Mutating a minibinder against a NirD/YgiW/YdeI family protein

The target, a NirD/YgiW/YdeI family stress tolerance protein from Alcanivorax, or possibly one domain of it: MKTLMAAALLILAASASADSDMLHSSADISAHTAAGTPVQLKGEILQSLGNDRYLLRDREGRIEIQLPGKLTAGQTLDPGTRLTISGEVEQTSTHPRVDAHKLHSLKSAINPASSTISY

The starting design, a 73-residue helical minibinder: PTLYELARDVANAGSPREAARALDRFHRRLQQLLGPHAAQNIYLMGIEIANEKDPRKKRAVLEEALREIRAAQ

Modelled complex:
Amino acid sequence: MKTLMAAALLILAASASADSDMLHSSADISAHTAAGTPVQLKGEILQSLGNDRYLLRDREGRIEIQLPGKLTAGQTLDPGTRLTISGEVEQTSTHPRVDAHKLHSLKSAINPASSTISY
Amino acid sequence: PTLYELARDVANAGSPREAARALDRFHRRLQQLLGPHAAQNIYLMGIEIANEKDPRKKRAVLEEALREIRAAQ
Repeated sequence: MKTLMAAALLILAASASADSDMLHSSADISAHTAAGTPVQLKGEILQSLGNDRYLLRDREGRIEIQLPGKLTAGQTLDPGTRLTISGEVEQTSTHPRVDAHKLHSLKSAINPASSTISY
Repeated sequence: PTLYELARDVANAGSPREAARALDRFHRRLQQLLGPHAAQNIYLMGIEIANEKDPRKKRAVLEEALREIRAAQ
């Protein structure tokens, strides 16, 4: 059997006509989700991945986000920070991510050492 | 190859390049066996574990990944 990589790329191009409704969950975002699909996520920062990228957890799972520094006043977000963002789906070579365009709310962990977040 | 054999290849990798290739094969197989959502979650948990310095958090994420693997099988 030949690899699924070439077929996946072709399928993603064909999937560009996917539903344009706004997504609200990491579980709705997959390799089949059209790039540019609008999404709003509410969740907790688990880690900074560098280059304005973060690992976010919502109620359904984990998703990588890109959150430009201008939206965070140049600050790297600490683990435990809760936020609501909206943006659009971006497909990378290994997994989808959400490129944030707007930060609707942010609640920093008041004291990260004393605010133990379990996931 | 089974998920077990692929996970063993990741554990036995002798270089960062070899580990990256083993992880890629593991991720692709996870997608085939567990569906794309579970596979994505487990893959991101692996990245989280690799970057985590706190052993308590590292173990908590590992336990969550194992629960998700068991639930998906």

The site lay mainly on the target's strands, where Leu46, Leu55, Ile63 and Pro96 offered nonpolar surface near polar Gln47 and positively charged Arg62. The binder met it with helix 3, along which His37, Gln40, Asn41, Leu44, Met45 and Glu48 made contact, while its Glu64 reached Arg62 from helix 4.

Nothing was measured in a lab: the structures and the effect of every mutation were computed. Each mutant was made from, and compared with, the best design up to that point, called the incumbent.

Mutant 1. M45D was computed to be strongly unfavorable. The binder's Met45, on helix 3, had rested against the target's Arg62, and with aspartate there the complex could not be modelled reliably. An acid beside an arginine looks attractive, but a carboxylate is costly to pull out of water, and this one may have been poorly placed to repay that cost.

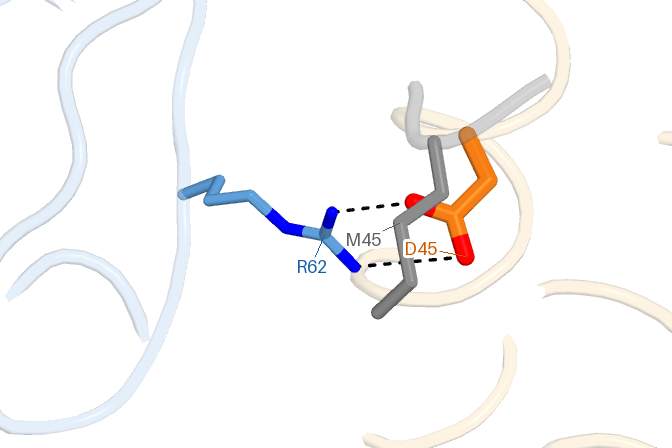
M45D beside the target's Arg62, with the old side chain gray, the new one orange and target residues blue, as in all the close-ups. These views use one predicted model apiece and draw its polar contacts as dashes; the text counts only contacts that most of the models share.

Mutant 2. With E52N, predicted affinity was lower. The binder's Glu52, in the loop after helix 3, only grazed the target's Gln47, and asparagine did the same. The neighboring binder residue Asn51 even gained a backbone hydrogen bond to Gln47, so the contacts did not explain the decline.

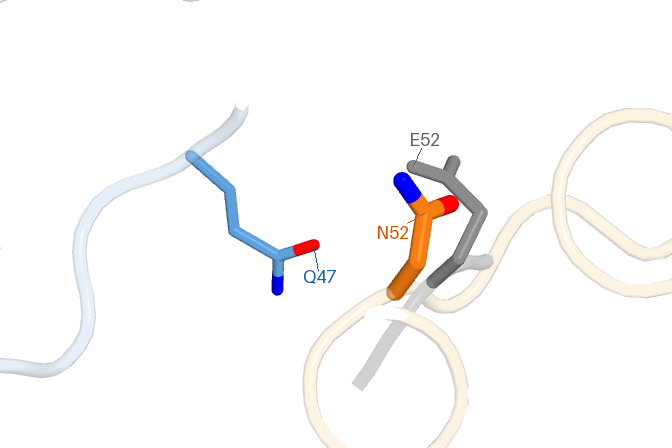
E52N and the target's Gln47.

Mutant 3. N51S was predicted to bind worse. The binder's Asn51, at the end of helix 3, had lightly brushed the target's Gln47 and Leu49, and the serine mutant had no dependable placement on the target. Serine is shorter and may have fallen short of this edge of the site, though such faint contacts were thin evidence.

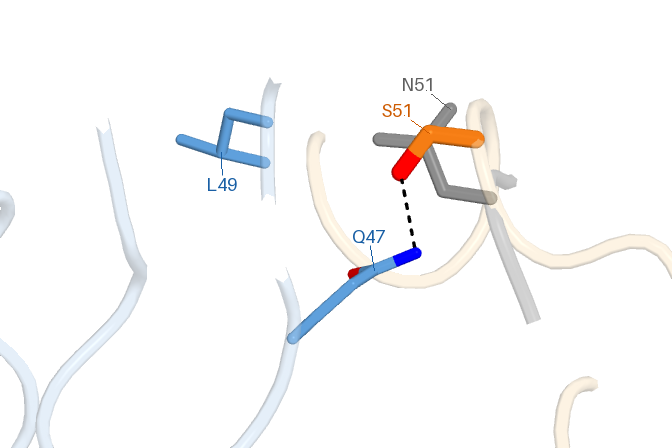
N51S with the target's Gln47 and Leu49.

Mutant 4. Predicted affinity was far lower for E48K. On helix 3, the binder's Glu48 had lain against the target's Leu46, Gln47 and Leu55, with a backbone hydrogen bond to Gln47 and a salt bridge to Arg62. Lysine left the binding mode uncertain, plausibly because it brought a positive charge up to that arginine.

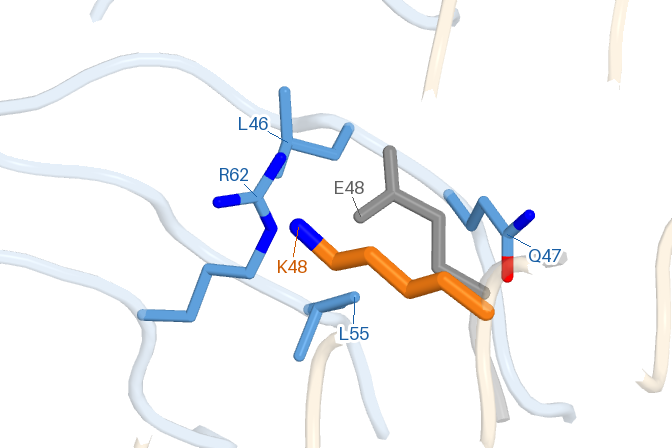
E48K overlaid on the incumbent's pose, with the target's Leu46, Gln47, Leu55 and Arg62.

Mutant 5. E52K was computed to be unfavorable. Reversing the charge of this binder loop residue turned a model with a glancing contact to the target's Gln47 into one whose docking was in doubt. Glutamate's charge may have mattered at a distance or within the binder, but no direct contact showed how.

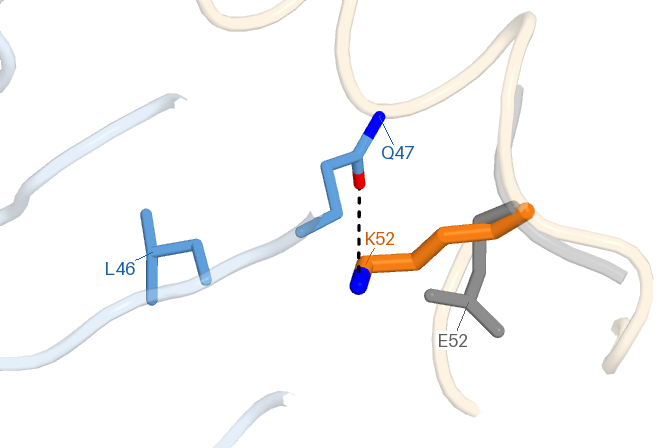
E52K near the target's Leu46 and Gln47.

Mutant 6. The L44E mutant was predicted to bind much worse. The binder's Leu44 sat in the middle of the contact face of helix 3, nestled against the target's Leu55, Arg62 and Ile63. No trustworthy complex emerged with glutamate, which probably gave up hydrophobic packing and put a charge against largely nonpolar surface.

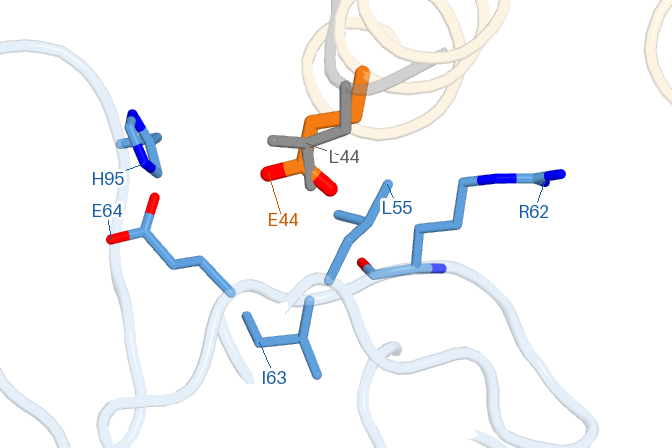
L44E overlaid on the incumbent's pose, among the target's Leu55, Arg62, Ile63, Glu64 and His95.

Mutant 7. For L44Y, predicted affinity was lower. Tyrosine kept much of the nonpolar character of the binder's Leu44, yet the fit against the target's Leu55, Arg62 and Ile63 gave way to an uncertain pose. Its smaller penalty than glutamate's suggested that hydrophobicity helped here, but that a long, flat ring with a hydroxyl fitted less well than leucine.

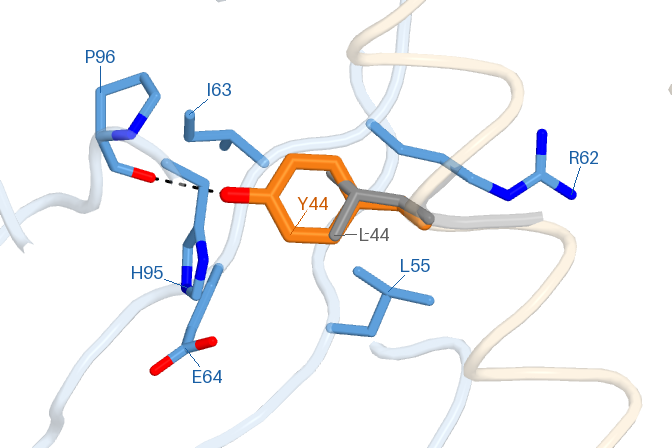
L44Y among the target's Leu55, Arg62, Ile63, Glu64, His95 and Pro96.

Mutant 8. E48Q was computed to be favorable. Glutamine kept glutamate's packing on the target's Leu46, Gln47 and Leu55 and the backbone hydrogen bond to Gln47, while the salt bridge to Arg62 became a hydrogen bond. Elsewhere, the binder's His27 gained contact with the target's Thr94, and its Ile47 and Asn51 with the target's Leu49. A neutral amide of the same reach probably sat more comfortably beside the leucines. This mutant became the incumbent.

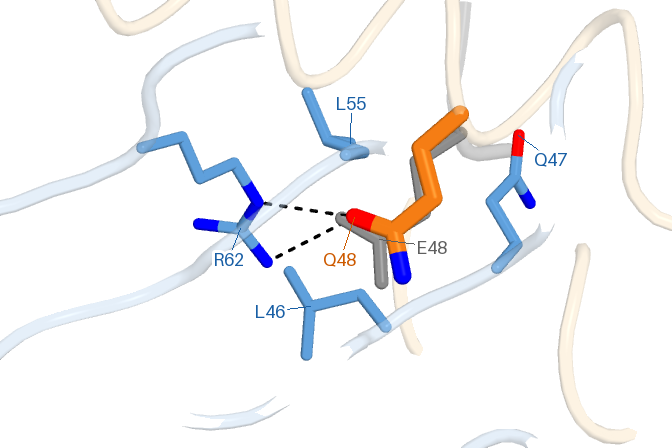
E48Q with the target's Leu46, Gln47, Leu55 and Arg62.

Mutant 9. With M45A, predicted affinity was much higher. Alanine still touched the target's Arg62, and the contacts around it shifted. The binder's Asn41 gained backbone and side-chain hydrogen bonds to Arg62, and its Glu64 gained a salt bridge to the target's Arg57, although its Gln48 lost the hydrogen bond to Arg62. A small, uncharged residue seemed to give the arginine room to settle, without aspartate's need for water. The new incumbent carried both E48Q and M45A.

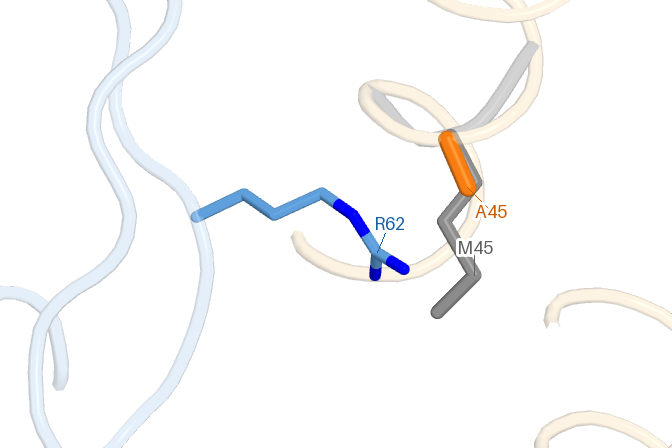
M45A beside the target's Arg62.

Mutant 10. Q48N was predicted to bind far worse. The binder's Gln48 had covered the target's Leu46 and Leu55 and made a backbone hydrogen bond to Gln47, whereas the asparagine mutant could not be placed with any certainty. The amide was retained and only a methylene removed, which suggested that this position needed reach as well as suitable polarity.

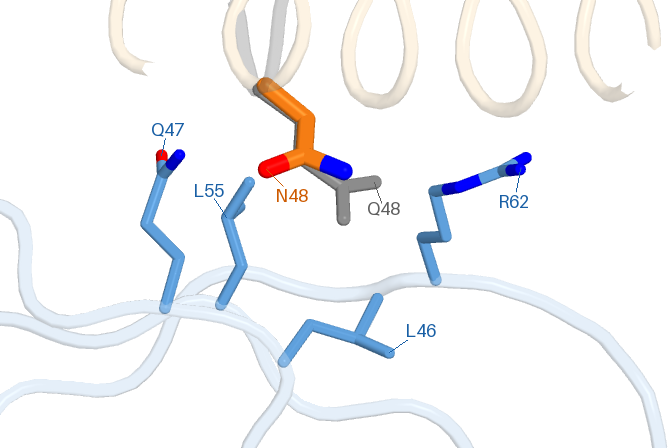
Q48N overlaid on the incumbent's pose, with the target's Leu46, Gln47, Leu55 and Arg62.

Mutant 11. Q40R was computed to be highly unfavorable. The binder's Gln40, early in helix 3, had leaned on the target's Pro96 and hydrogen bonded to the backbone of Ile29. Arginine kept both interactions and added a hydrogen bond to the backbone of the target's Ser26. Its bulk or charge may have carried a cost, but the contacts alone gave no reason for the loss.

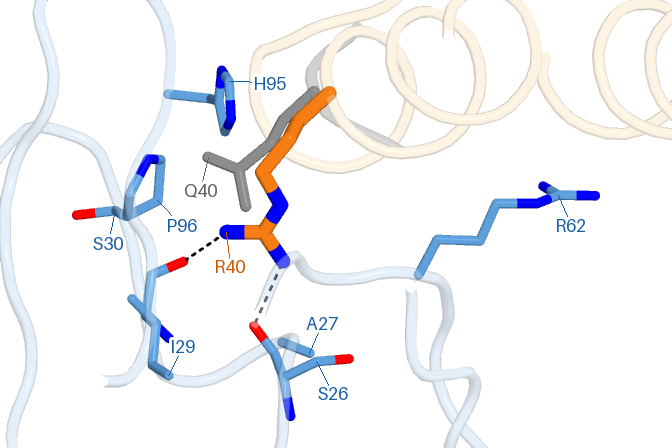
Q40R with the target's Ser26, Ala27, Ile29, Ser30, Arg62, His95 and Pro96.

Mutant 12. Predicted affinity was much lower with Q48K. In place of the binder's glutamine lying across the target's Leu46 and Leu55, lysine gave no credible docked arrangement, just as it had when it replaced glutamate. It had ample length, so the likelier problem was positive charge near the target's Arg57 and Arg62.

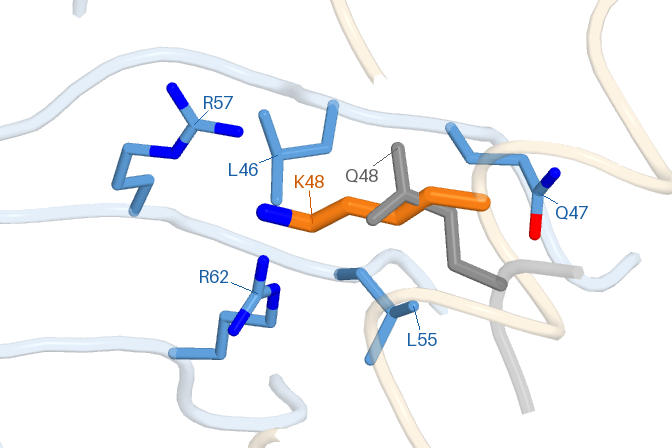
Q48K overlaid on the incumbent's pose, with the target's Leu46, Gln47, Leu55, Arg57 and Arg62.

Mutant 13. The E68F mutant was predicted to bind far worse. In the incumbent, the binder's Glu68 on helix 4 formed a salt bridge with the target's Arg62. Phenylalanine could not supply that pairing, and the modelled complex became unreliable. Aromatic rings can stack on arginine, but this spot appeared to call for a carboxylate.

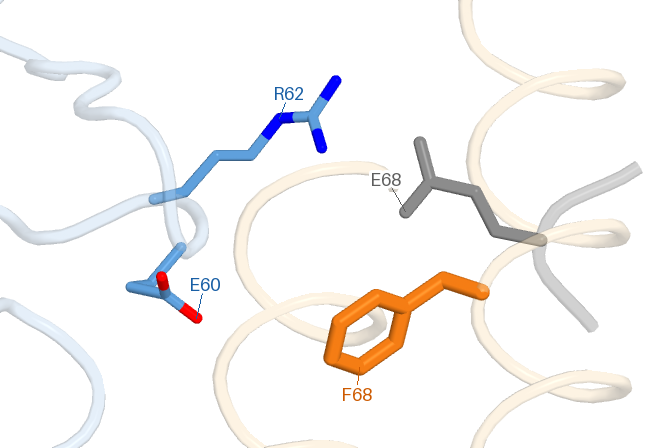
E68F near the target's Glu60 and Arg62.

Mutant 14. L44E, now made alongside E48Q and M45A, was computed to be strongly unfavorable. The binder's Leu44 had by then added the target's His95 to its contacts with Leu55, Arg62 and Ile63. Glutamate again left the pose unresolved, suggesting that the improved surroundings could not make up for a charge at the nonpolar center of the interface.

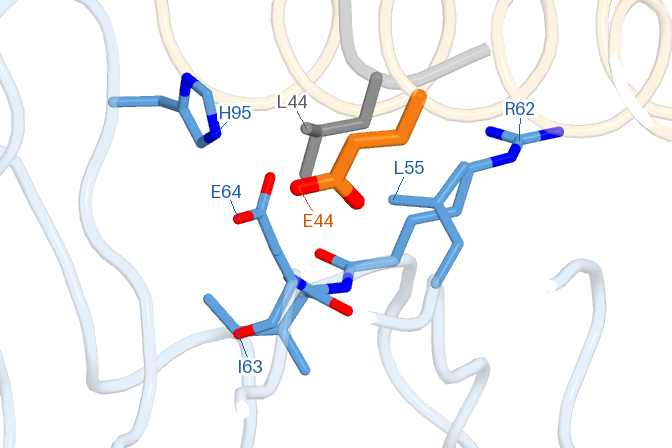
L44E overlaid on the incumbent's pose, amid the target's Leu55, Arg62, Ile63, Glu64 and His95.

Mutant 15. For H27I, predicted affinity was far lower. The binder's His27, on helix 2, had rested on the target's Thr94, while isoleucine made no consistent contact with the target. The binder's Asn41 also lost its backbone hydrogen bond to the target's Arg62, though its Gln48 regained a hydrogen bond there. The histidine ring may have steadied the whole helix bundle against the site.

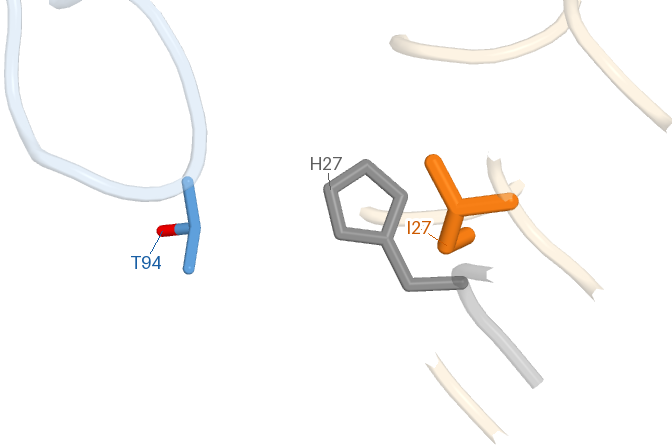
H27I and the target's Thr94.

Mutant 16. E52Q was predicted to bind much worse. Like the binder's glutamate, glutamine only skimmed the target's Gln47, and the binder's Asn51 picked up a backbone hydrogen bond to that residue. Every replacement tried at position 52 removed its negative charge and fared worse, hinting that the charge mattered, although the contacts left the cause open.

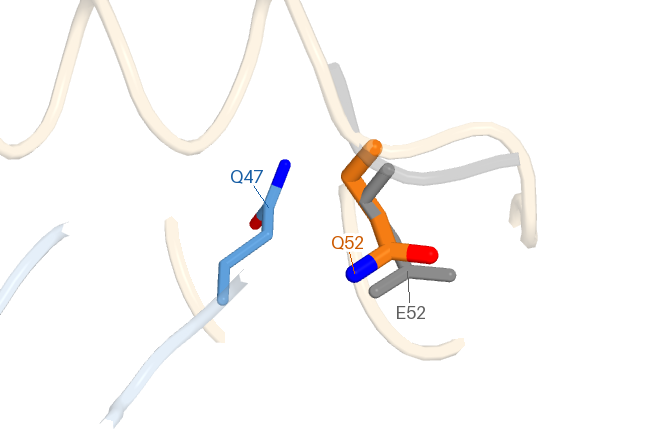
E52Q beside the target's Gln47.

Mutant 17. E64Y was computed to be unfavorable. The binder's Glu64 had formed salt bridges from helix 4 to the target's Arg57 and Arg62. Tyrosine instead hydrogen bonded to Arg62 and lay against it and the target's Tyr119. Within the binder, Gln48 regained its hydrogen bond to Arg62, but Asn41 lost backbone and side-chain hydrogen bonds to it and Glu68 lost its salt bridge. The new packing apparently fell short of replacing that polar network.

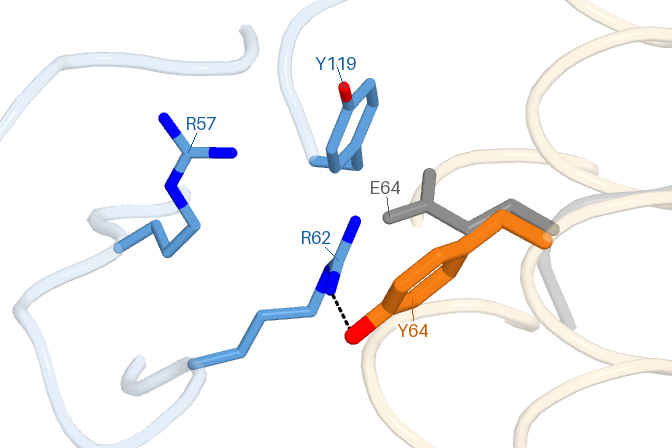
E64Y with the target's Arg57, Arg62 and Tyr119.

Mutant 18. With A45E, predicted affinity was far lower. The binder's Ala45 had fitted against the target's Arg62, and glutamate, like aspartate before it, yielded no convincing complex. An acid here may have crowded the arginine and repelled the binder's Glu64 and Glu68, which already paired with it.

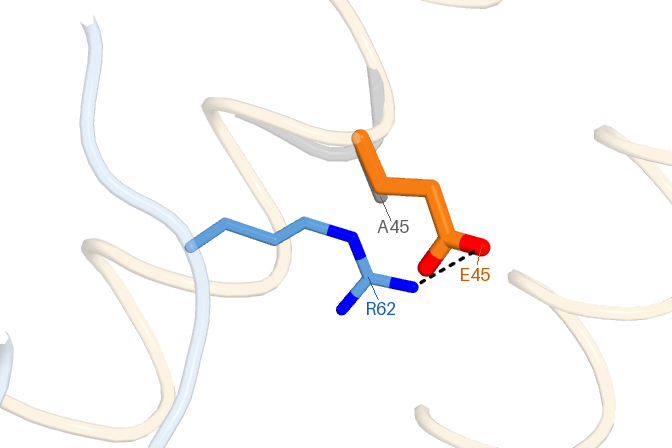
A45E beside the target's Arg62.

The best design overall was mutant 9, combining E48Q and M45A. It had a confidently modelled interface and was predicted to bind far better than the starting design.

Its sequence: PTLYELARDVANAGSPREAARALDRFHRRLQQLLGPHAAQNIYLAGIQIANEKDPRKKRAVLEEALREIRAAQ

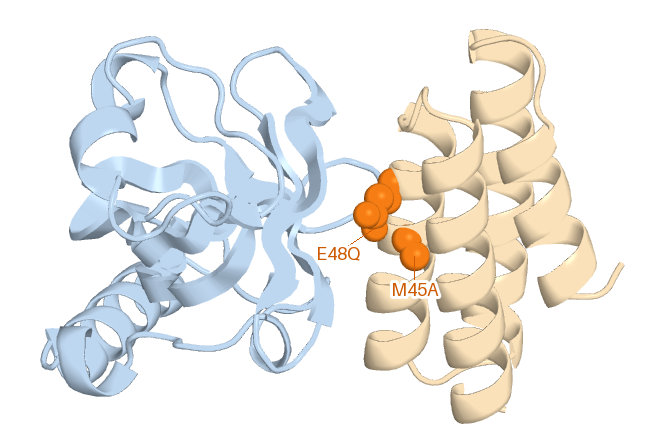
The whole final complex, with the target pale blue, the binder pale orange and the side chains that differ from the start as orange spheres.

Against this target, the predictions favored a helix with a well-fitted nonpolar center. The binder's position 44 did best as leucine, against the target's Leu55, Arg62, Ile63 and His95, and worse as an acid or a bulky aromatic. Position 48 did best as glutamine, neutral and long enough to cover the target's Leu46 and Leu55. Glutamate was second best there, and both asparagine and lysine were strongly disfavored.

Around the target's Arg62, the predictions favored space close in and negative charge from helix 4. That meant a small, uncharged alanine at binder position 45, with no acid there, and glutamates at 64 and 68, where aromatic rings were poor substitutes. The binder's Asn41 hydrogen bonded to the same arginine, though it was never itself varied.

At the rim, the predictions favored keeping the binder's His27 on the target's Thr94, its Gln40 by the target's Ile29 and Pro96, its Asn51 by the target's Leu49, and its Glu52 in the loop. Extra hydrogen bonds were no guarantee of higher predicted affinity, and even residues that scarcely met the target could be costly to replace.